# Changes to a minibinder against a Cellulosimicrobium CdiI protein

An exposed leucine marked the hydrophobic part of the site on the target, a CdiI immunity protein domain-containing protein from Cellulosimicrobium. Nearby lay a cluster of acidic side chains.

Target sequence: MTTHHSLDAFFGSFFHQDWEEDYGSPAGALARFLDLVGPSRYDGLVDEIDSTLDRYRSDEQVVEWINGRLHAELYREAVGMPLRDWLLVVRGEVTARITASDLDGP

Starting binder, 65 residues: ARFVEARAGGKPQSISQRSMLYLLRRLRAEDEALYREAVAAIESGDPAREYRAYERVVDFFFSPD

Predicted structure:
Amino acid sequence: MTTHHSLDAFFGSFFHQDWEEDYGSPAGALARFLDLVGPSRYDGLVDEIDSTLDRYRSDEQVVEWINGRLHAELYREAVGMPLRDWLLVVRGEVTARITASDLDGP
Amino acid sequence: ARFVEARAGGKPQSISQRSMLYLLRRLRAEDEALYREAVAAIESGDPAREYRAYERVVDFFFSPD
């Protein structure tokens, strides 16, 4: 069984060279991704983000992972902050969706 | 921009066609057999097979079991 980081696939497939045409903004791409994977995956995503932040302690390491290794085209200018800080924004959005789902329970 | 349907979580969802192509490229490197099956389904001309192939690709990367 292959264990994959969903974040690797997210960054590598959503942030191609024409991603702004497809998704409009980094927040737009994120929203589409979170809608696609659904609430059952959100706890796992938080765990992936935490593991990623622990592994990549500097913005340079995060940039190399996202744009170097994964061949994404997601630059600081588009997100308005260092990419490592944007991972914290992503984590915040995922946790907000978890909270919203709990409040809308059965 | 063109989007393709890839169900996740019980509701129809979509991902851009370009994003799906990059997922297929990654899939080829990680599971060539599944990649070949997905491509055959997409090229079959059968919309139902194509839709299920997109779902399998999304599930492989985003809902592994």

All structures and effects on binding described here were computed by a predictive model, and none was measured experimentally. Each round altered the best binder so far, called the working design.

## The second strand and first helix

Upon S14T in round 1, the complex was predicted to form more readily, and the change was kept. Binder Thr14, in the second strand, retained serine's hydrogen bond to target Arg32, while binder Arg7 gained one to the backbone of target Leu36. Threonine's branched side chain favors strands and may have steadied this one.

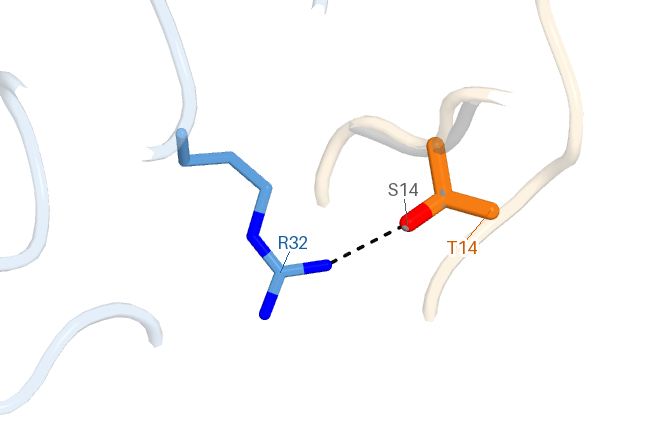
S14T beside target Arg32, with the old side chain gray, the new one orange and target residues blue. The close-ups each come from a single predicted structure, whose polar contacts are dashed; some don't hold up in repeat predictions, and the text doesn't count them.

From what the model said, Y22R in round 2 likely enhanced binding, and it was carried forward. In the binder's first helix, Tyr22 had rested against target Ser13 and His16. Arginine preserved that packing and added hydrogen bonds to the backbone of target Gly12 and His71, plausibly because its long, flexible side chain could reach their carbonyls.

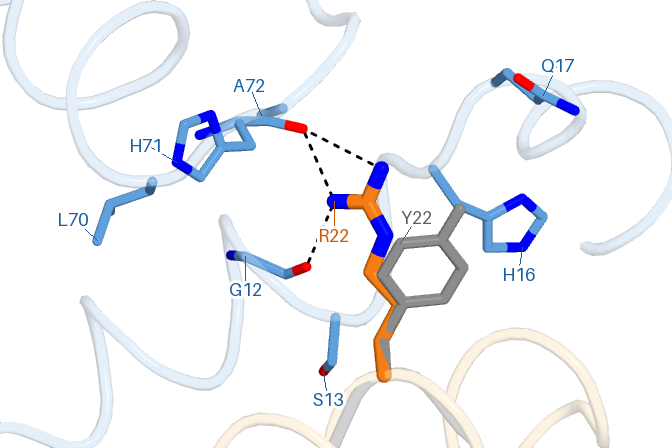
Y22R among target Gly12, Ser13, His16 and His71.

## The acidic cluster and hydrophobic patch

Neither the working design nor the A1R variant of round 3 was the better predicted binder, so alanine stayed. The binder's terminal Ala1 had touched target Asp22, whereas arginine found no stable partner despite its complementary charge.

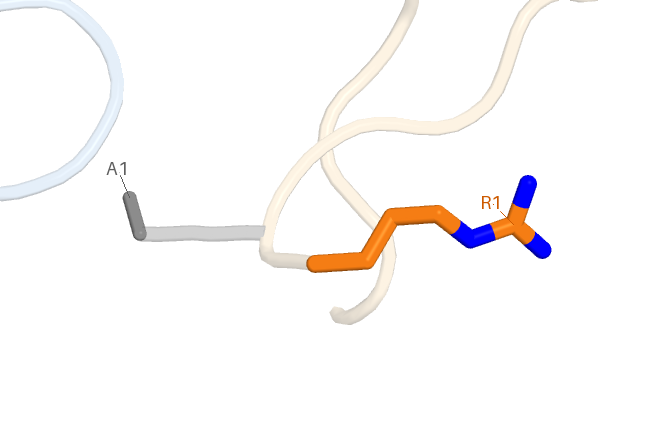
A1R, with the old binder overlaid on the new pose and no target residue near enough to draw.

Upon T14V+F61V in round 4, the modelled complex formed far less readily, and the pair was discarded. Binder Val14 lacked a hydroxyl and bonded to target Arg32 only through its backbone. In the third helix, binder Val61 still touched target Ala9 but lost the backbone hydrogen bond to target Ser6. Binder Phe62 took up that bond but left target Phe10 and Phe14. Either the missing hydroxyl or the missing ring could have been responsible.

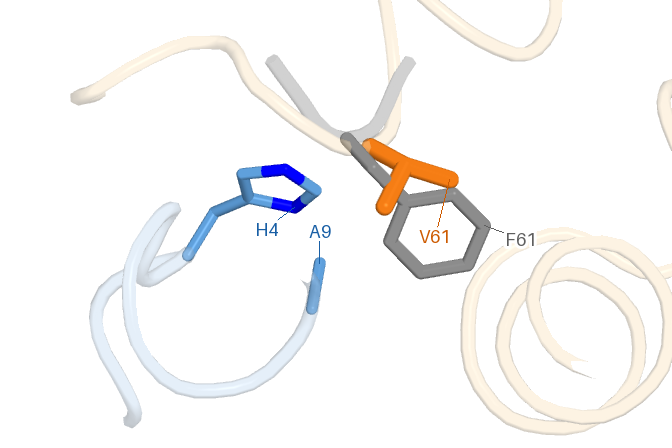
F61V near target His4 and Ala9.

The model indicated that R18Q in round 5 likely had no effect on binding, and it was not retained. Binder Arg18, in the first helix, had formed salt bridges with target Asp18, Glu21 and Asp22. Glutamine kept the packing on target His16 and hydrogen-bonded to target Asp18. The salt bridges may have contributed little because water competes for surface charges.

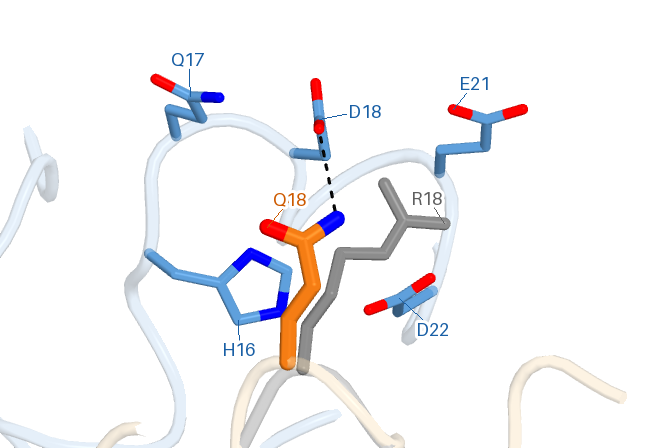
R18Q facing target His16, Asp18, Glu21 and Asp22.

## The loops and first strand

In round 6, the G9N+A29R variant and the working design were predicted to bind about equally, and the pair was dropped. Binder Asn9 reached target Gly38 from a loop where glycine had made no lasting contact, while helix position 29 stayed unengaged. Binder Ala8 settled against target Leu36 as binder Arg7 lost its hydrogen bond there.

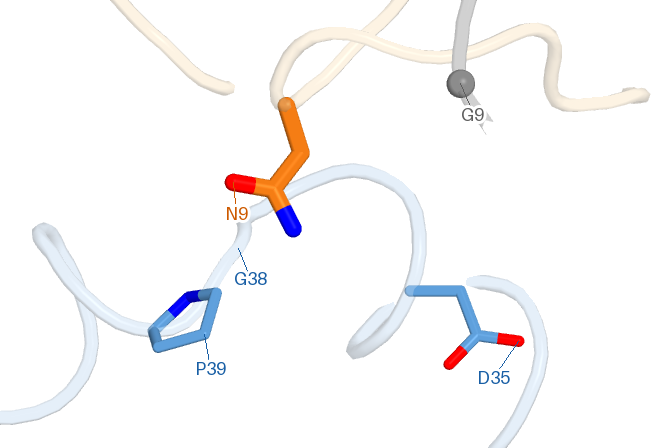
G9N near target Asp35, Gly38 and Pro39, with the old binder overlaid on the new pose.

With A1N in round 7, the computed complex formed about as readily, so Ala1 remained. Asparagine traded the contact with target Asp22 for packing and a hydrogen bond to the backbone of target Glu21. A bond from a presumably mobile chain end may have been worth little.

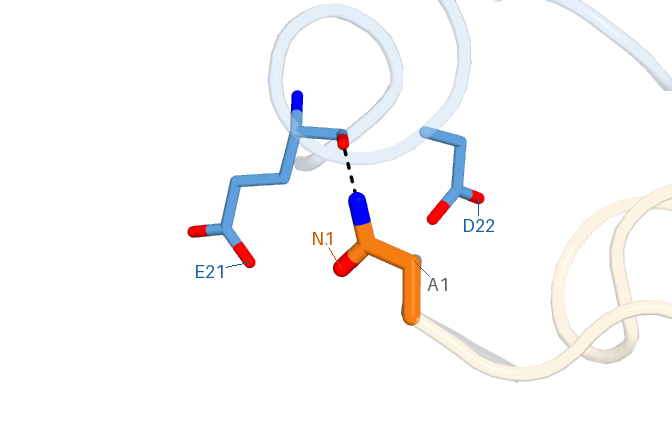
A1N beside target Glu21 and Asp22.

According to the model, R7H in round 8 likely diminished binding, and it was rejected. The shorter histidine, in the first strand, only grazed target Leu36, whose backbone arginine had hydrogen-bonded. Binder Ala8 gained a backbone bond there, but binder Ile15 lost its packing on Leu36 and binder Phe62 left target Phe14. Since the arginine's bond had vanished harmlessly in round 6, the lost packing may have mattered more.

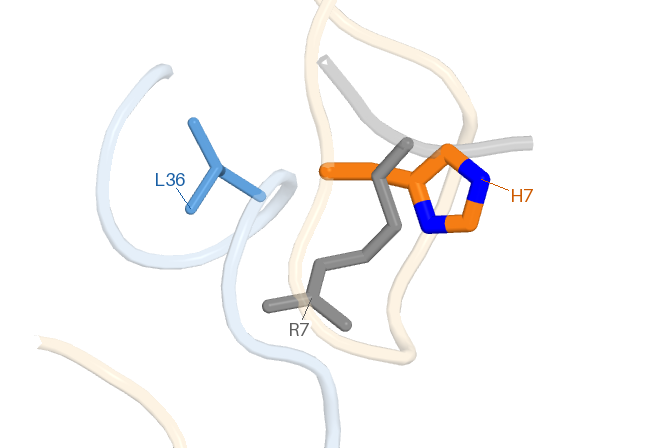
R7H next to target Leu36.

Of the working design and the G9N+S63G variant in round 9, the better predicted binder was the variant, which became the working design. Binder Asn9 again met target Gly38. In the terminal loop, binder Ser63 had merely brushed target Val37, whereas Gly63 made a backbone hydrogen bond to target Arg41, perhaps through glycine's greater flexibility.

Binder Ala8 packed on target Leu36, and binder Gln13 and Thr14 gained hydrogen bonds to target Asp35 and Arg32, respectively. Binder Arg7 lost its bond, and binder Phe3 left target Tyr23 and Arg32. Neither change was tested alone, so the credit belonged to the pair.

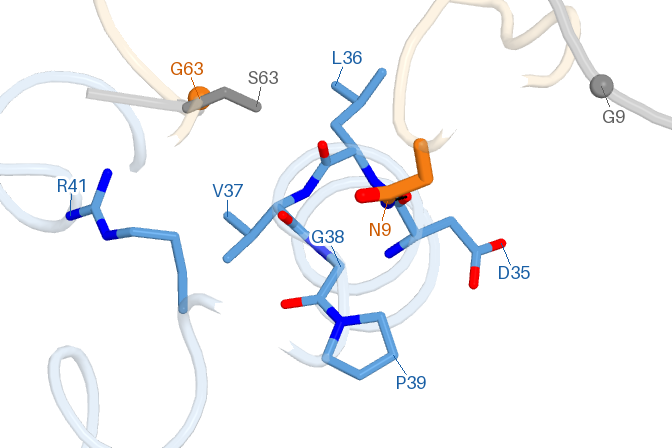
G9N+S63G near target Leu36, Val37, Gly38 and Arg41, with the old binder overlaid on the new pose.

Upon R2H in round 10, the complex was expected to form about as readily, and arginine stayed. Neither side chain at this binder loop position engaged the target consistently.

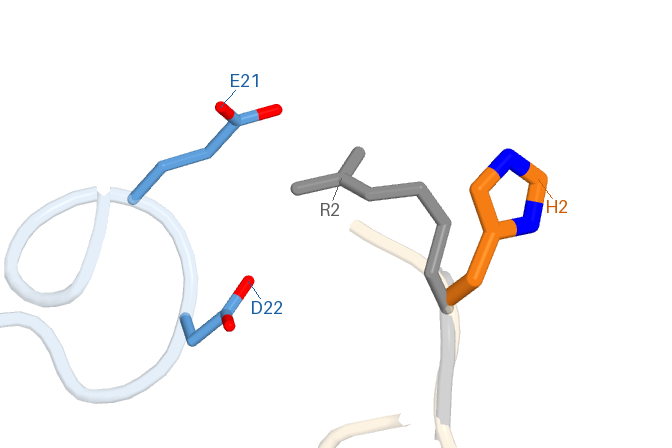
R2H near target Glu21 and Asp22.

## The center and edges of the site

From the model's prediction, S19F in round 11 likely weakened binding, and it was discarded. Binder Ser19, in the first helix, had hydrogen-bonded to target Tyr23 and the backbone of target Ser13. Phenylalanine replaced these bonds with packing on target Ser13, Phe14 and Leu36, while binder Ala8 and Gln13 lost packing on target Leu36 and Asp35, respectively. The ring probably crowded a space suited to a small polar group.

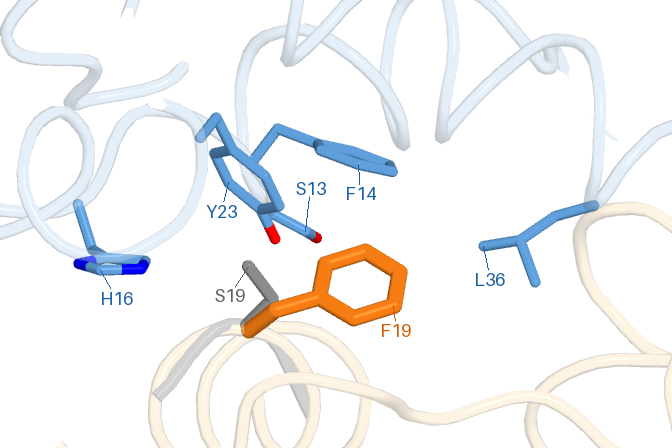
S19F among target Ser13, Phe14, Tyr23 and Leu36.

Neither the F60Y variant of round 12 nor the working design led in predicted binding, so phenylalanine remained. This third-helix binder residue bonded to target His4 through its backbone in both, and the added hydroxyl gained no partner on the target.

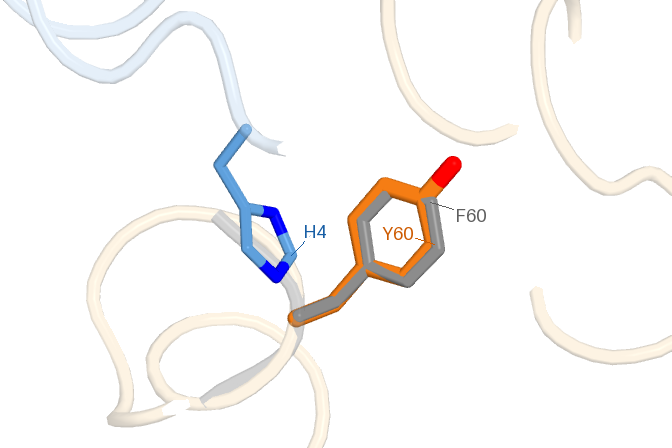
F60Y beside target His4.

With A1S+F3T in round 13, the modelled complex formed about as readily, and the pair was set aside. Binder Ser1 packed on and hydrogen-bonded to target Asp22, which alanine no longer reached. Binder Thr3 gave up the contact that Phe3 had by then made with that aspartate, so gain and loss may have cancelled.

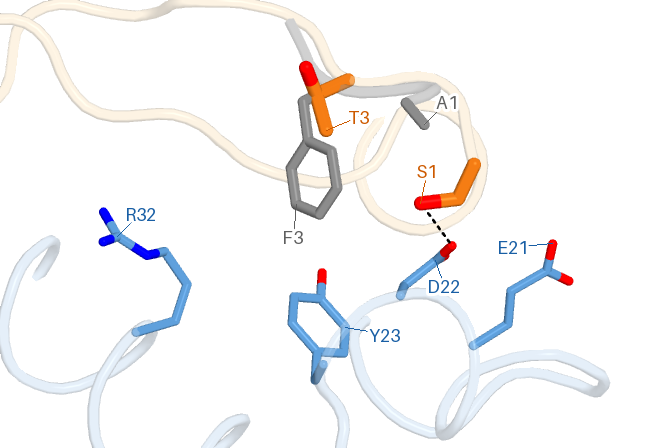
A1S+F3T near target Glu21, Asp22, Tyr23 and Arg32.

The model suggested that A1S+F60Y in round 14 likely left binding unchanged, and neither change was kept. This time binder Ser1 only skimmed target Glu21 and Asp22. Binder Tyr60 added packing on target His4 to the existing backbone bond, without evident benefit.

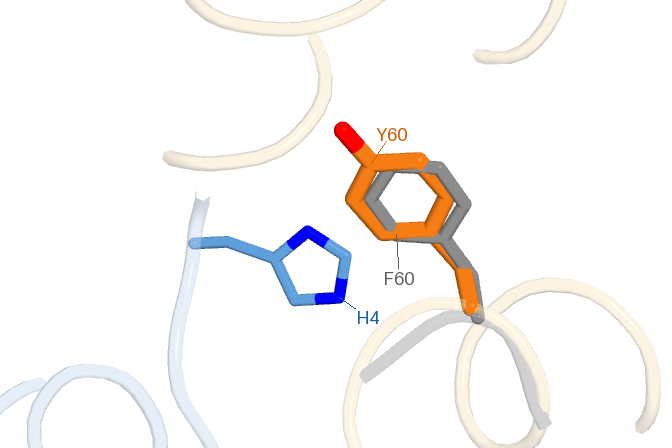
F60Y, from the A1S+F60Y variant, beside target His4.

Of the working design and the P12L+F60Y variant in round 15, the better predicted binder was the working design, which stood. Binder Tyr60 again packed on target His4, and neither proline nor leucine at second-strand position 12 held a target contact. Among other shifts, binder Ala8 left target Leu36, binder Gln13 lost its bond to target Asp35, and binder Arg7 approached the like-charged target Arg32. Because F60Y alone had been neutral, P12L was the likelier cause, perhaps by removing proline's restraint on the strand.

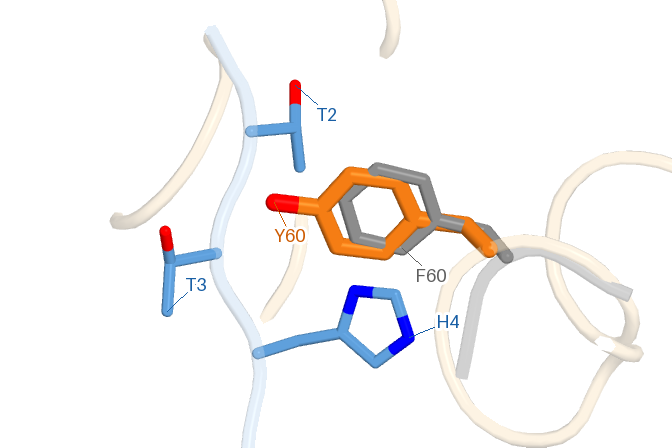
F60Y, from the P12L+F60Y variant, near target Thr2, Thr3 and His4.

Upon D65N in round 16, the complex was predicted to form about as readily, and aspartate stayed. The binder's terminal salt bridge to target Arg41 gave way to a faint contact, suggesting that this charge pair was dispensable.

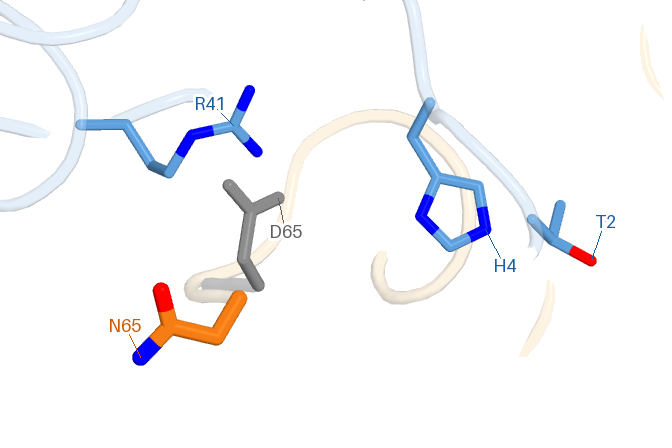
D65N near target His4 and Arg41.

From what the model said, A33R+F60Y in round 17 likely had no effect on binding, and it was not adopted. Position 33, in the binder's second helix, made no steady contact as alanine or arginine. Binder Tyr60 lost the backbone bond to target His4 and touched it only lightly.

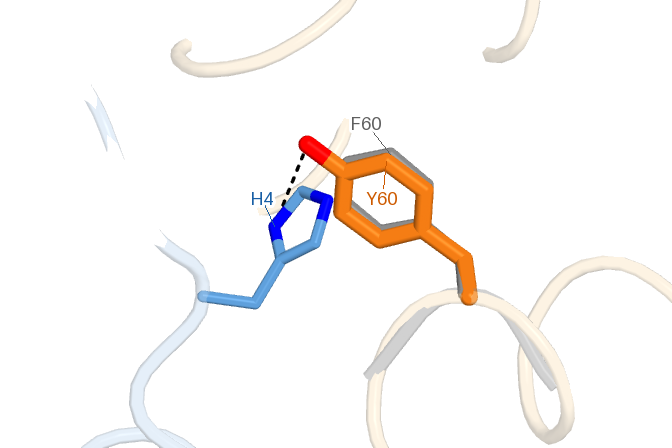
F60Y, from the A33R+F60Y variant, near target His4.

## The whole interface

The best design came from round 9 and carried G9N+S14T+Y22R+S63G. Its predicted binding was far better than that of the starting binder, and its interface was modelled with confidence.

Final binder: ARFVEARANGKPQTISQRSMLRLLRRLRAEDEALYREAVAAIESGDPAREYRAYERVVDFFFGPD

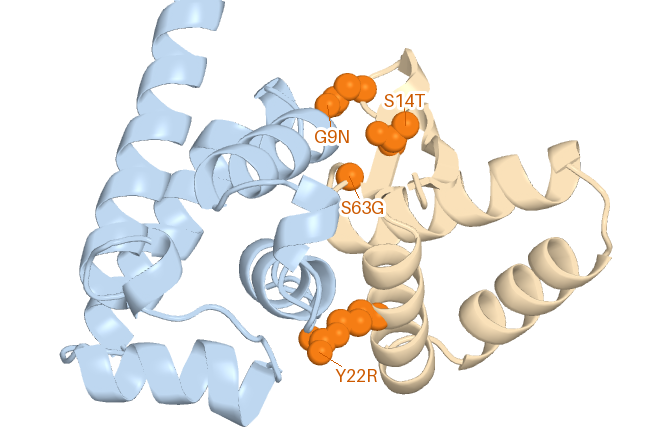
The final complex, with the target pale blue, the binder pale orange and side chains that differ from the start as orange spheres.

The predictions favored hydrophobic cover of target Phe14, Phe33, Leu36 and Val37, supplied chiefly by binder Ile15 and Phe62, with Phe61 on target Ala9. Around this patch they favored precise hydrogen bonding: threonine at binder position 14 for target Arg32, a small hydroxyl side chain at 19 for target Ser13 and Tyr23, and arginine at 22 for the backbone of target Gly12 and His71. Binder Ser16 bonded to target Asp22 and Tyr23, although it was never varied. Asn9 and Gly63 were favored together in the binder's loops.

Changes to the binder's end residues and to the salt bridges of its Arg18 and Asp65 made little predicted difference. The predictions argued against a bulky ring at binder position 19, histidine at 7, paired valines at 14 and 61, and probably the replacement of Pro12.